Antibody mutations at the surface of a DUF190 domain-containing protein

The target, a DUF190 domain-containing protein: MRGFLVIFFTQQSRRHQGKMLGDWIVDLAKEMGLRGATLSTGIEGFGHTGRLHSSHFFEFADQPTEIRMAITEDESDRLFKRLEAEDFSVFFIKTPIEMGSVGKNTNGPHSA

The starting antibody Fv: VH: QITLKESGPTLVKPTQTLTLTCTVSGFSLTDKFVHWIRQPPGKALEWLGVILTNGNAYYNAAFMSRLTITKDNSKNQVVLTMNNMDPVDTATYYCARQSSDGPGLAYWGQGTLVTVSS VL: DIQMTQSPSSLSASVGDRVTITCKASQDIFRFLAWYQQKPGKAPKLLIYDGTNRQTGVPDRFSGSGYGTDFTFTISSLQPEDIATYFCQQYFELAFTFGQGTKLEIK

This is the structural model for those sequences.
């Protein structure tokens, strides 16, 4: 099926409503029933993303964080409308993808 | 203490442009959004728009063609401009700020009644 | 836009009564709903945010419940100073939209 890969880029020091912003975004995604979200921190950078290279280095304990999700168009539209109502800004990239499951359909008792 | 106060003319003629100023205190416009809301007499509140910390604004589609929101961070002022006023635009106009705990509007100005008539 | 339908439009009750007001969203807004009190000639006052949380300084006789599309606001024991109009507002997305209000009178 068609959808989007959405990646949010922030830092451990960024906070929103008493949480690290990355955790807040993951919690929102879970509440909205999105397919899934992965938070990663401490990305070792030599500029393979190119966009963060202009910062040269993280001067203190302010580690980069990324939140990655593969979501449908409708999920993306609802997520971004929700984020526009919040009083923060966050950098993102969004790219069209094809997504789905490969192999046997096993949503039965052996799903984890 | 966080405060917002609306100021501007209380009477405008049809077709004129309304300009209202929201003066804020107790927070920085570089840190918080400011919303404009109006309430026609005896009717529901209508959200007009919001100005973001970066100076971009979002507008209610119903007013988008004649509404502009701007700000001056150093003066602590947010300005609402609404063109081509009509008697149906008679309302109390509020500026408001969101809570620290979410997008709920916790801080409101006292409002200013704007009457549009000949 | 997300429409907010509020019921009833007016209500009369006695001091000490339990008062219940409902609000229905035209689509799923999850928890992103607020309740306000507005006294005549005054700006709205935020009472409840995120469907269920009382704003700081709001008496505990005011409460909210619900999730998704159906929300309820309750005053557990009505006081004389509670004469006001009460309304809901969704803030799931821009544009923010408001219920038409419930005018509360005390007998």
């Amino acid at each position: 099926m068609r959808g989007f890969l959405v990646i949010f880029f922030t830092q451990q020091s960024r906070r929103h409503q008493g949480k690290m912003l990355g955790d807040w975004i993951v919690d929102l995604a879970k509440e909205m029933g999105l397919r899934g979200a992965t938070l990663s921190t401490g990305i070792e950078g030599f500029g393979h993303t190119g966009r963060l290279h202009s910062s040269h280095f993280f001067e203190f304990a302010d580690q980069p964080t990324e939140i990655r999700m593969a979501i449908t168009e409708d999920e993306s539209d609802r997520l971004f409308k929700r984020l526009e109502a919040e009083d923060f800004s966050v950098f993102f990239i969004k790219t069209p993808i094809e997504m789905g499951s490969v192999g046997k359909n096993t949503n039965g008792p052996h799903s984890a | 203490q966080i405060t917002l106060k609306e100021s501007g003319p209380t009477l405008v003629k049809p077709t004129q442009t309304l300009t209202l100023t929201c003066t804020v205190s107790g927070f920085s416009l570089t840190d918080k959004f400011v919303h404009w809301i109006r309430q026609p007499p005896g009717k529901a509140l209508e959200w007009l728009g919001v100005i973001l910390t970066n100076g971009n604004a979002y507008y209610n589609a119903a007013f988008m063609s004649r509404l502009t929101i701007t700000k001056d961070n150093s003066k602590n002022q947010v300005v609402l401009t609404m063109n081509n006023m009509d008697p149906v635009d008679t309302a109390t106009y509020y500026c408001a700020r969101q809570s620290s705990d979410g997008p709920g509007l916790a801080y409101w100005g006292q409002g200013t009644l704007v009457t549009v008539s000949s | 836009d997300i429409q907010m339908t509020q019921s009833p439009s007016s209500l009369s009750a006695s001091v000490g009564d339990r008062v219940t007001i409902t609000c229905k969203a035209s689509q799923d807004i999850f928890r992103f709903l607020a309740w306000y009190q507005q006294k005549p000639g005054k700006a709205p006052k935020l009472l409840i945010y995120d469907g269920t949380n009382r704003q700081t300084g709001v008496p505990d006789r005011f409460s909210g419940s619900g999730y998704g599309t159906d929300f309820t606001f309750t005053i557990s024991s009505l006081q004389p100073e509670d004469i006001a109009t009460y309304f809901c507002q969704q803030y799931f997305e821009l544009a923010f939209t408001f219920g038409q209000g419930t005018k509360l009178e005390i007998k």

The site combines helical target residues (L28, E31, M32, R78, K81, R82, E84 and A85) with loop residues (Q17, E86, D87 and F88). Target residues have no prefix, while antibody residues carry H: or L: for the heavy or light chain and are numbered sequentially along each.

At the start, the light chain covers the helices with L:F30, L:F32, L:F92, L:L94 and L:F96, and L:R31 forms a salt bridge with E31. In the heavy chain, H:F33 rests against E86 and D87, and H:K32 pairs with the charge of D87. Each round mutates the best design so far, called the parent, and is compared with it. All structures and outcomes here come from computation, not from laboratory measurement.

1. What happens when H:Y58H in CDR-H2 is combined with L:F92D in CDR-L3? Predicted binding is greatly reduced. In the parent, H:Y58 lies against E84, and L:F92 against M32, R78 and R82. Aspartate might seem a good partner for arginines, but it cannot cover methionine and the arginines' carbon stems as a ring does. That loss is a plausible cause, although the variant cannot be placed reliably and the histidine may also contribute.

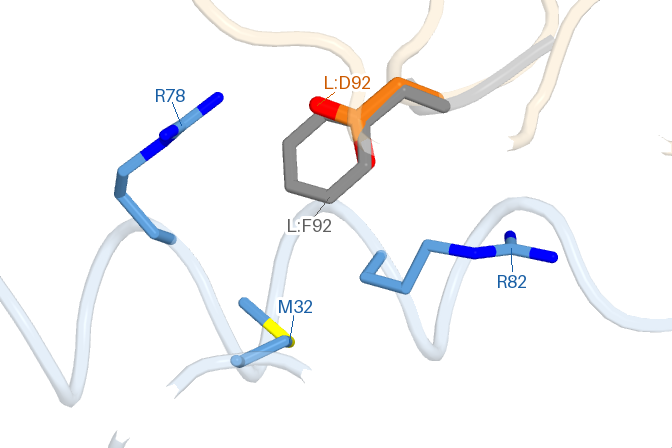
L:F92D laid onto the parent's pose near M32, R78 and R82, with the old side chain gray, the new one orange and target residues blue. Throughout, dashed lines are the polar contacts of just the one model drawn; the description keeps to bonds found in a majority of the models.

2. How does CDR-L3 respond to L:E93Q with L:F96M? The variant ranks far lower. The parent's L:E93 leans on K81, and L:F96 covers A85. Glutamine removes a negative charge beside a lysine, while methionine replaces a rigid ring with a flexible chain. Either could loosen the fit, but there is no dependable model of the new contacts to decide between them.

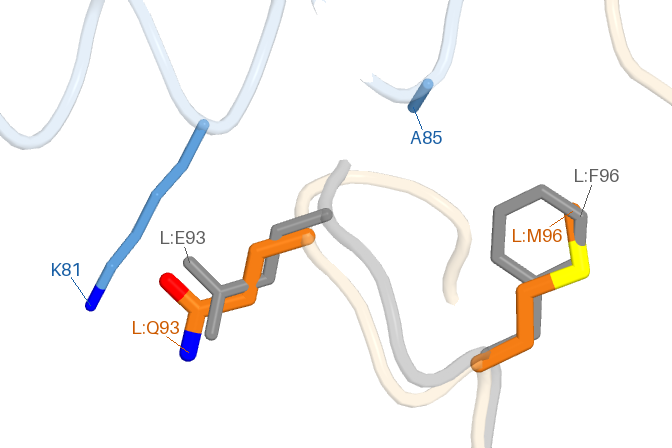
L:E93Q and L:F96M laid onto the parent's pose beside K81 and A85.

3. What comes of H:T53L in CDR-H2 together with H:P103F in CDR-H3? This design is predicted to bind more tightly. H:T53 has no stable contact, whereas the leucine reaches D87 and F88. H:P103 only grazes Q17, R82 and E86; the phenylalanine settles against Q17, and H:D101 gains a backbone hydrogen bond to that residue. Added nonpolar contact may explain the gain, though neither mutation can be credited alone. Both pass into the new parent.

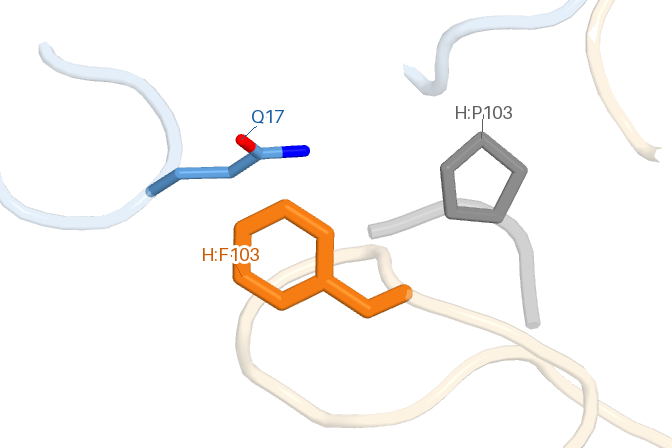
H:P103F beside Q17, with the old binder laid onto the new pose.

4. Where does the design stand with H:D31S in CDR-H1 and H:D101K in CDR-H3? It ranks far below the parent. H:D31 merely brushes D87, while H:D101 makes the backbone hydrogen bond to Q17. Reversing a charge could disturb how CDR-H3 sits, but the variant's placement is uncertain and the serine's share is unknown.

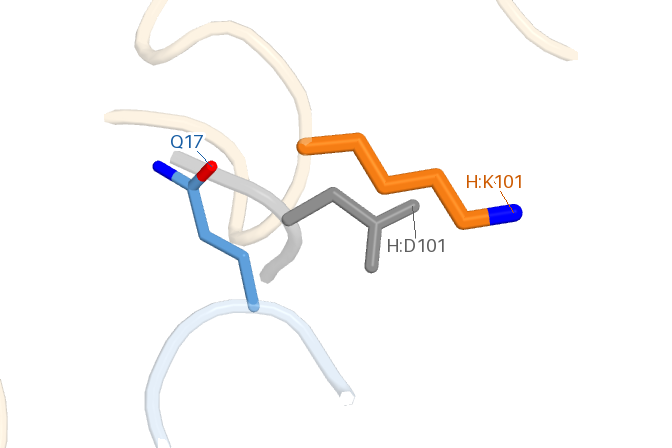
H:D101K laid onto the parent's pose near Q17.

5. How do H:F33Y in CDR-H1 and H:G102E in CDR-H3 fare? The pair is predicted to be very harmful. In the parent, H:F33 lies along A85, E86 and D87, with a backbone hydrogen bond to D87, and H:G102 skims Q17. A hydroxyl may crowd the first position, or glutamate may restrict the loop and bring unwelcome charge toward an acidic patch. No trustworthy arrangement emerges to test either idea.

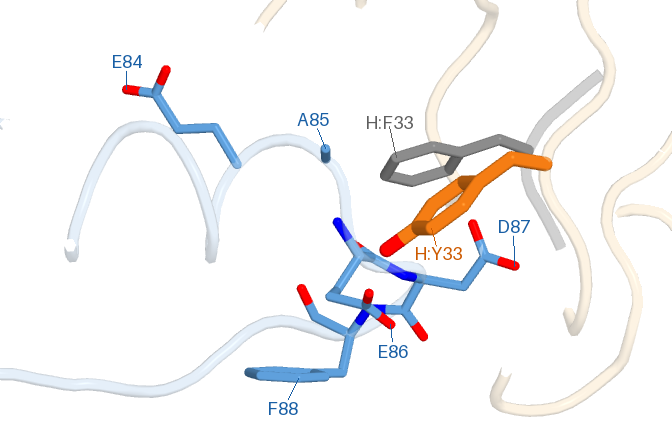
H:F33Y laid onto the parent's pose along target residues E84 to F88.

6. What does L:F92Y do on its own in CDR-L3? Predicted binding falls sharply. The parent's phenylalanine nestles among M32, R78 and R82 and has a backbone hydrogen bond to R82. Tyrosine adds only a hydroxyl, yet the complex is no longer modelled with confidence. This suggests that the tip of the ring has little room or no suitable partner for a polar group.

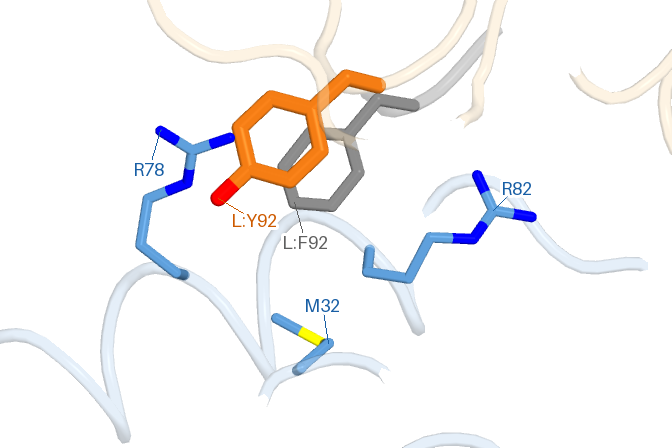
L:F92Y laid onto the parent's pose among M32, R78 and R82.

7. What if H:F103P restores proline to CDR-H3 while L:E93F changes CDR-L3? The variant is predicted to bind much more weakly. It gives up both the ring against Q17 and the glutamate against K81, and its position on the target is unresolved. Losing an acid beside that lysine could be costly, as in round 2, but neither round changes L:E93 alone.

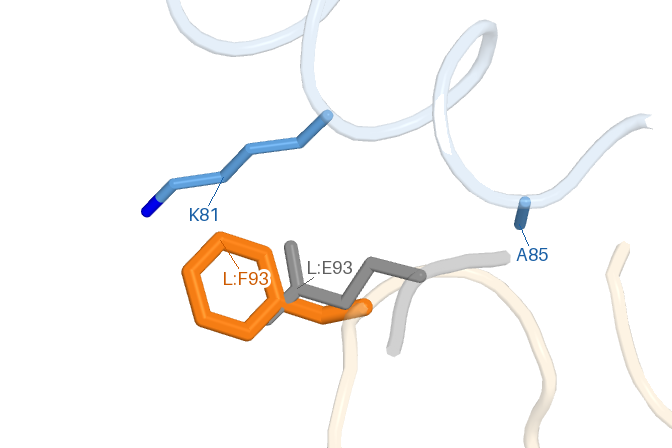
L:E93F laid onto the parent's pose near K81 and A85.

8. Does L:Q27W in CDR-L1 make a difference? Yes, it ranks far lower. The glutamine makes only glancing contact with R78, so lost contacts do not explain the size of the drop. The bulky indole might disturb the loop or its approach to the helix, but there is no reliable structure to show this.

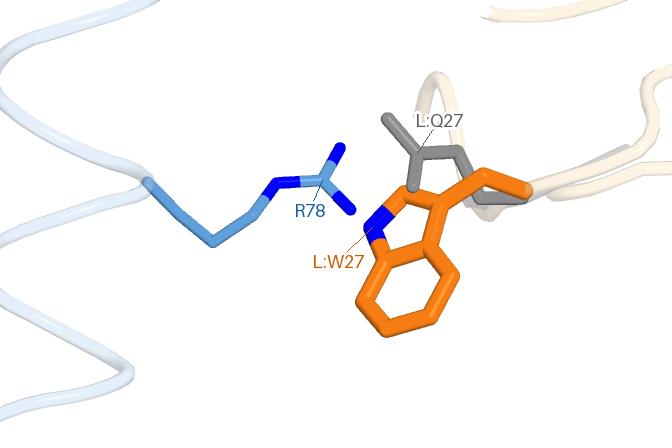
L:Q27W laid onto the parent's pose beside R78.

9. And L:F32Y, further along CDR-L1? Predicted binding is again greatly reduced. L:F32 sits against the target's L28 and R82, and the tyrosine variant finds no convincing placement. Burying a hydroxyl beside a leucine may cost favorable interactions with water and offer nothing in return.

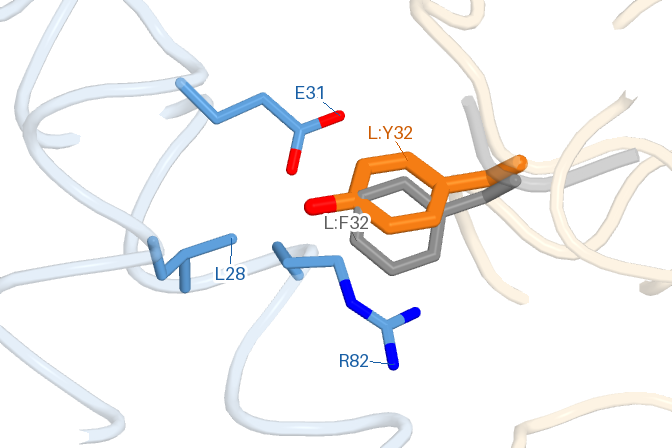
L:F32Y laid onto the parent's pose near L28, E31 and R82.

10. How does tryptophan do in CDR-L3, as L:F92W? It is predicted to be very harmful, and the new contacts cannot be assigned. Tryptophan keeps an aromatic face for M32, R78 and R82, but is wider than phenylalanine and carries a polar NH. Taken with the tyrosine result, this implies that the size and shape of the ring matter here.

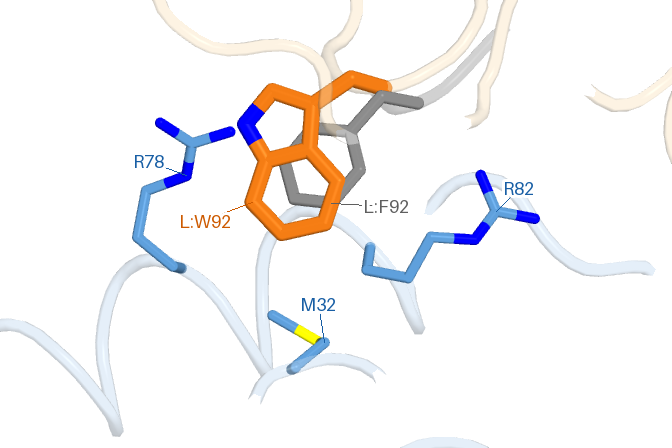
L:F92W laid onto the parent's pose among M32, R78 and R82.

11. Does the answer change when L:F92W is joined by nearby L:L94M? No, this pair also ranks far below the parent. L:L94 normally touches A85, and methionine offers a more flexible hydrophobic chain, but the variant still lacks a credible fit. Because L:F92W produces a large drop alone, little can be learned about the methionine except that it brings no rescue.

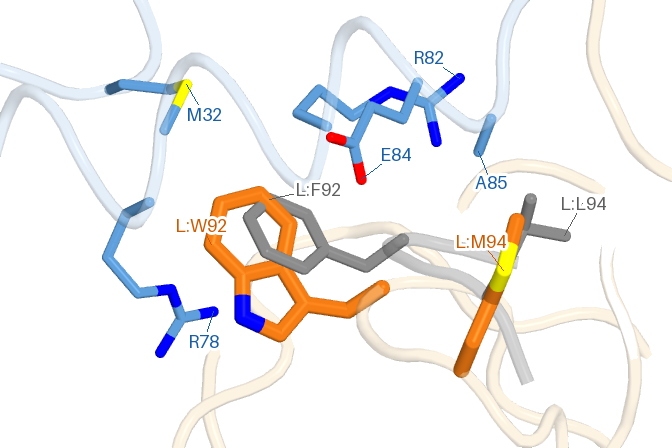
L:F92W and L:L94M laid onto the parent's pose with M32, R78, R82, E84 and A85.

12. What is the effect of L:F32W in CDR-L1? The design is predicted to bind far more weakly. A larger ring replaces the phenylalanine against L28 and R82, and the binding geometry becomes uncertain. Since tyrosine and tryptophan both fare badly, this position probably needs a compact, wholly nonpolar ring.

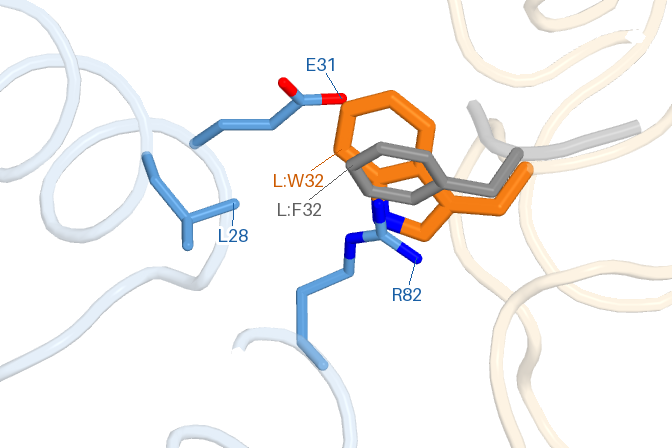
L:F32W laid onto the parent's pose near L28, E31 and R82.

13. What follows from H:F33N in CDR-H1 with H:Y58A in CDR-H2? Predicted binding is improved. Where phenylalanine lies across A85, E86 and D87, asparagine keeps the contact and backbone hydrogen bond with D87, and adds hydrogen bonds to D87 and the backbone of E86. A small amide appears well matched to this polar loop. H:Y58 has no lasting contact in this parent, and neither does alanine. The contacts thus point to the asparagine, although its effect is not isolated. Both mutations are carried forward.

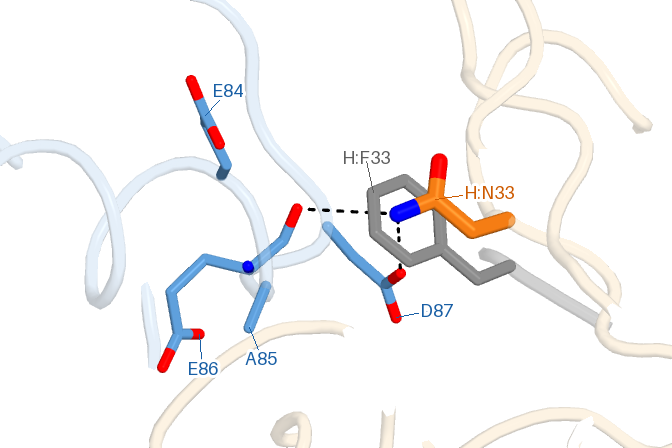
H:F33N beside E84, A85, E86 and D87.

14. How does L:Y91I in CDR-L3 compare with this new parent? It ranks lower. The backbone hydrogen bond to R82 survives the swap from an aromatic to a branched side chain. Elsewhere, H:D101 loses its bond to Q17, while H:L53 gains contact with D87 and framework residue L:Y67 bonds to the backbone of E31. These mixed changes do not clearly explain the decline.

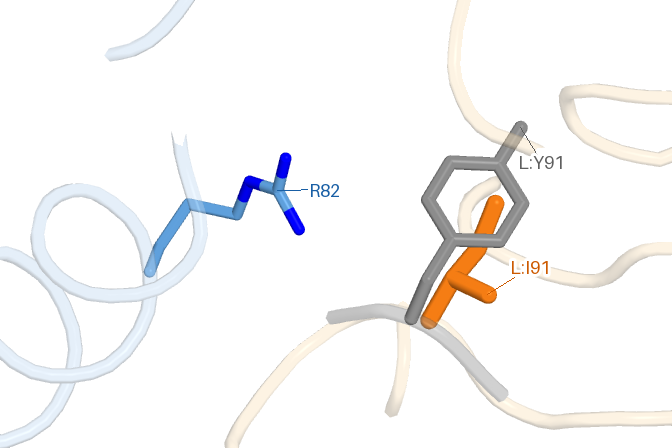
L:Y91I beside R82.

15. What about H:N54D in CDR-H2 with H:G102H in CDR-H3? Together they are predicted to be harmful. Neither residue at H:54 holds the target, and histidine, like glycine, only skims Q17. Although H:F103 gains contact with E86, H:K32 no longer rests against D87 and H:N33 loses its hydrogen bonds to it. The weaker hold on D87 is a likely cause, perhaps through repulsion from the new aspartate or a loop shifted by the histidine.

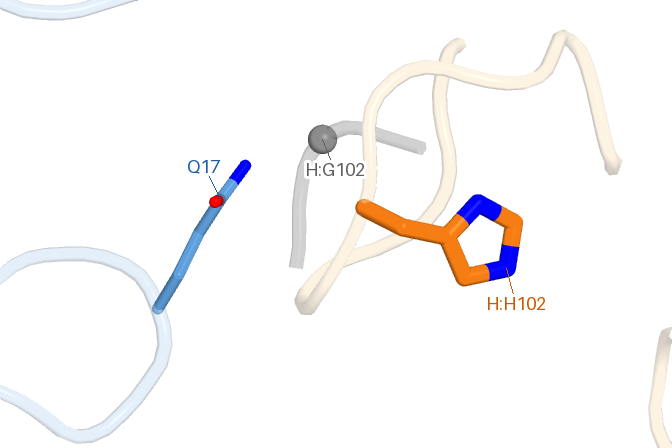
H:G102H near Q17, with the old binder laid onto the new pose.

16. What happens when H:F103P is made alone in CDR-H3? The design is predicted to bind more tightly and becomes the parent. Phenylalanine's contact with Q17 gives way to proline sitting against R82, A85 and E86. H:L53 also gains contact with D87, while H:D101 loses its bond to Q17. A close fit at the end of the helix seems worth more than reaching Q17. In hindsight, this hints that H:T53L drives the gain in round 3 and L:E93F the loss in round 7, though those parents differ from this one.

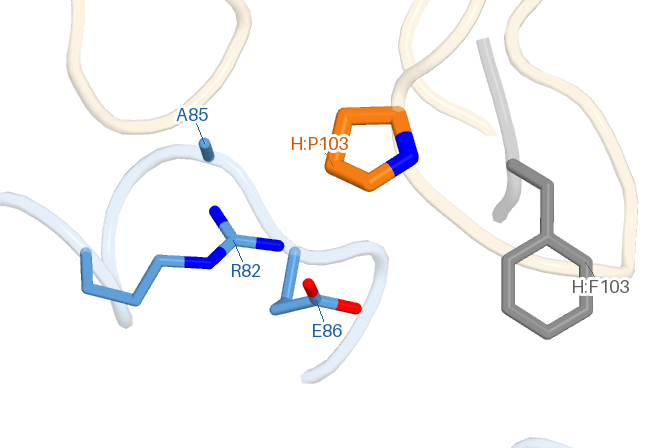
H:F103P against R82, A85 and E86, with the old binder laid onto the new pose.

17. Where do H:P103Y in CDR-H3 and L:I29D in CDR-L1 leave the design? Predicted binding is reduced, so the parent stays. Tyrosine gives up proline's contacts with R82, A85 and E86 and makes no stable ones, although H:D101 regains its bond to Q17. Neither residue at L:29 engages the target steadily, but L:Y67 trades its hydrogen bond and close contact with E31 for a bond to that residue's backbone. Both the lost proline contacts and a charge replacing a hydrophobic loop residue could contribute.

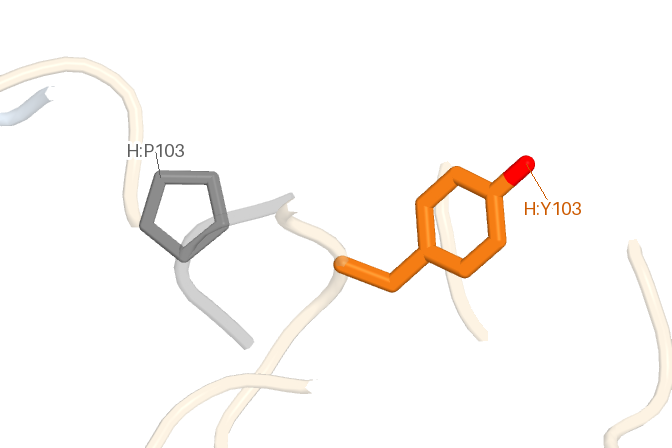
H:P103Y, with the old binder laid onto the new pose and no target residue close enough to draw.

The best design overall comes from round 16: VH: QITLKESGPTLVKPTQTLTLTCTVSGFSLTDKNVHWIRQPPGKALEWLGVILLNGNAAYNAAFMSRLTITKDNSKNQVVLTMNNMDPVDTATYYCARQSSDGPGLAYWGQGTLVTVSS VL: DIQMTQSPSSLSASVGDRVTITCKASQDIFRFLAWYQQKPGKAPKLLIYDGTNRQTGVPDRFSGSGYGTDFTFTISSLQPEDIATYFCQQYFELAFTFGQGTKLEIK

It differs from the start by H:F33N, H:T53L and H:Y58A, ranks far higher, and has a confidently modelled interface.

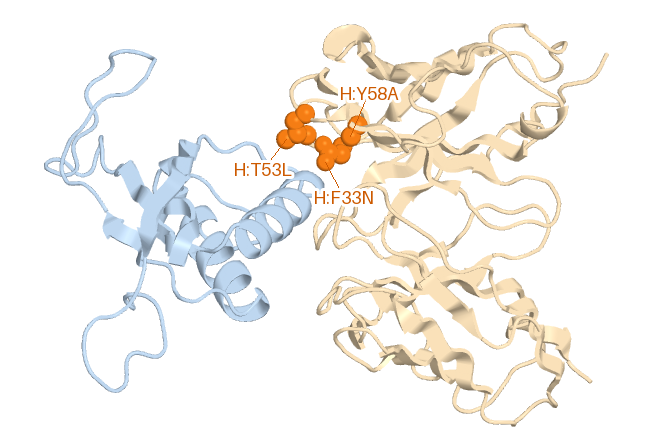
The whole final complex, with the target pale blue, the binder pale orange and side chains that differ from the start as orange spheres.

Against this target's helices, the predictions favor closely fitted nonpolar side chains. The clearest preferences are phenylalanine at L:32, against L28 and R82, and at L:92, against M32, R78 and R82. L:F30, L:L94 and L:F96 extend that surface, while L:R31 and L:Y67 engage E31 and L:E93 lies beside K81, although none of these is tested alone.

At the target's loop, the predictions favor polar partners gathered around D87: a positive charge at H:K32 and hydrogen-bonding amides at H:N33 and H:Q98. Beside them, hydrophobic H:L53 covers D87 and F88, and compact H:P103 fits against R82, A85 and E86.

They argue against tyrosine or tryptophan at L:32 and L:92, tryptophan at L:27 and isoleucine at L:91, and against aromatic rings at H:103 in the final setting. With less certainty, because the mutations come in pairs, they also discourage aspartate at L:92, removing the acid at L:93 or H:101, and changes that loosen the hydrogen bonds to D87.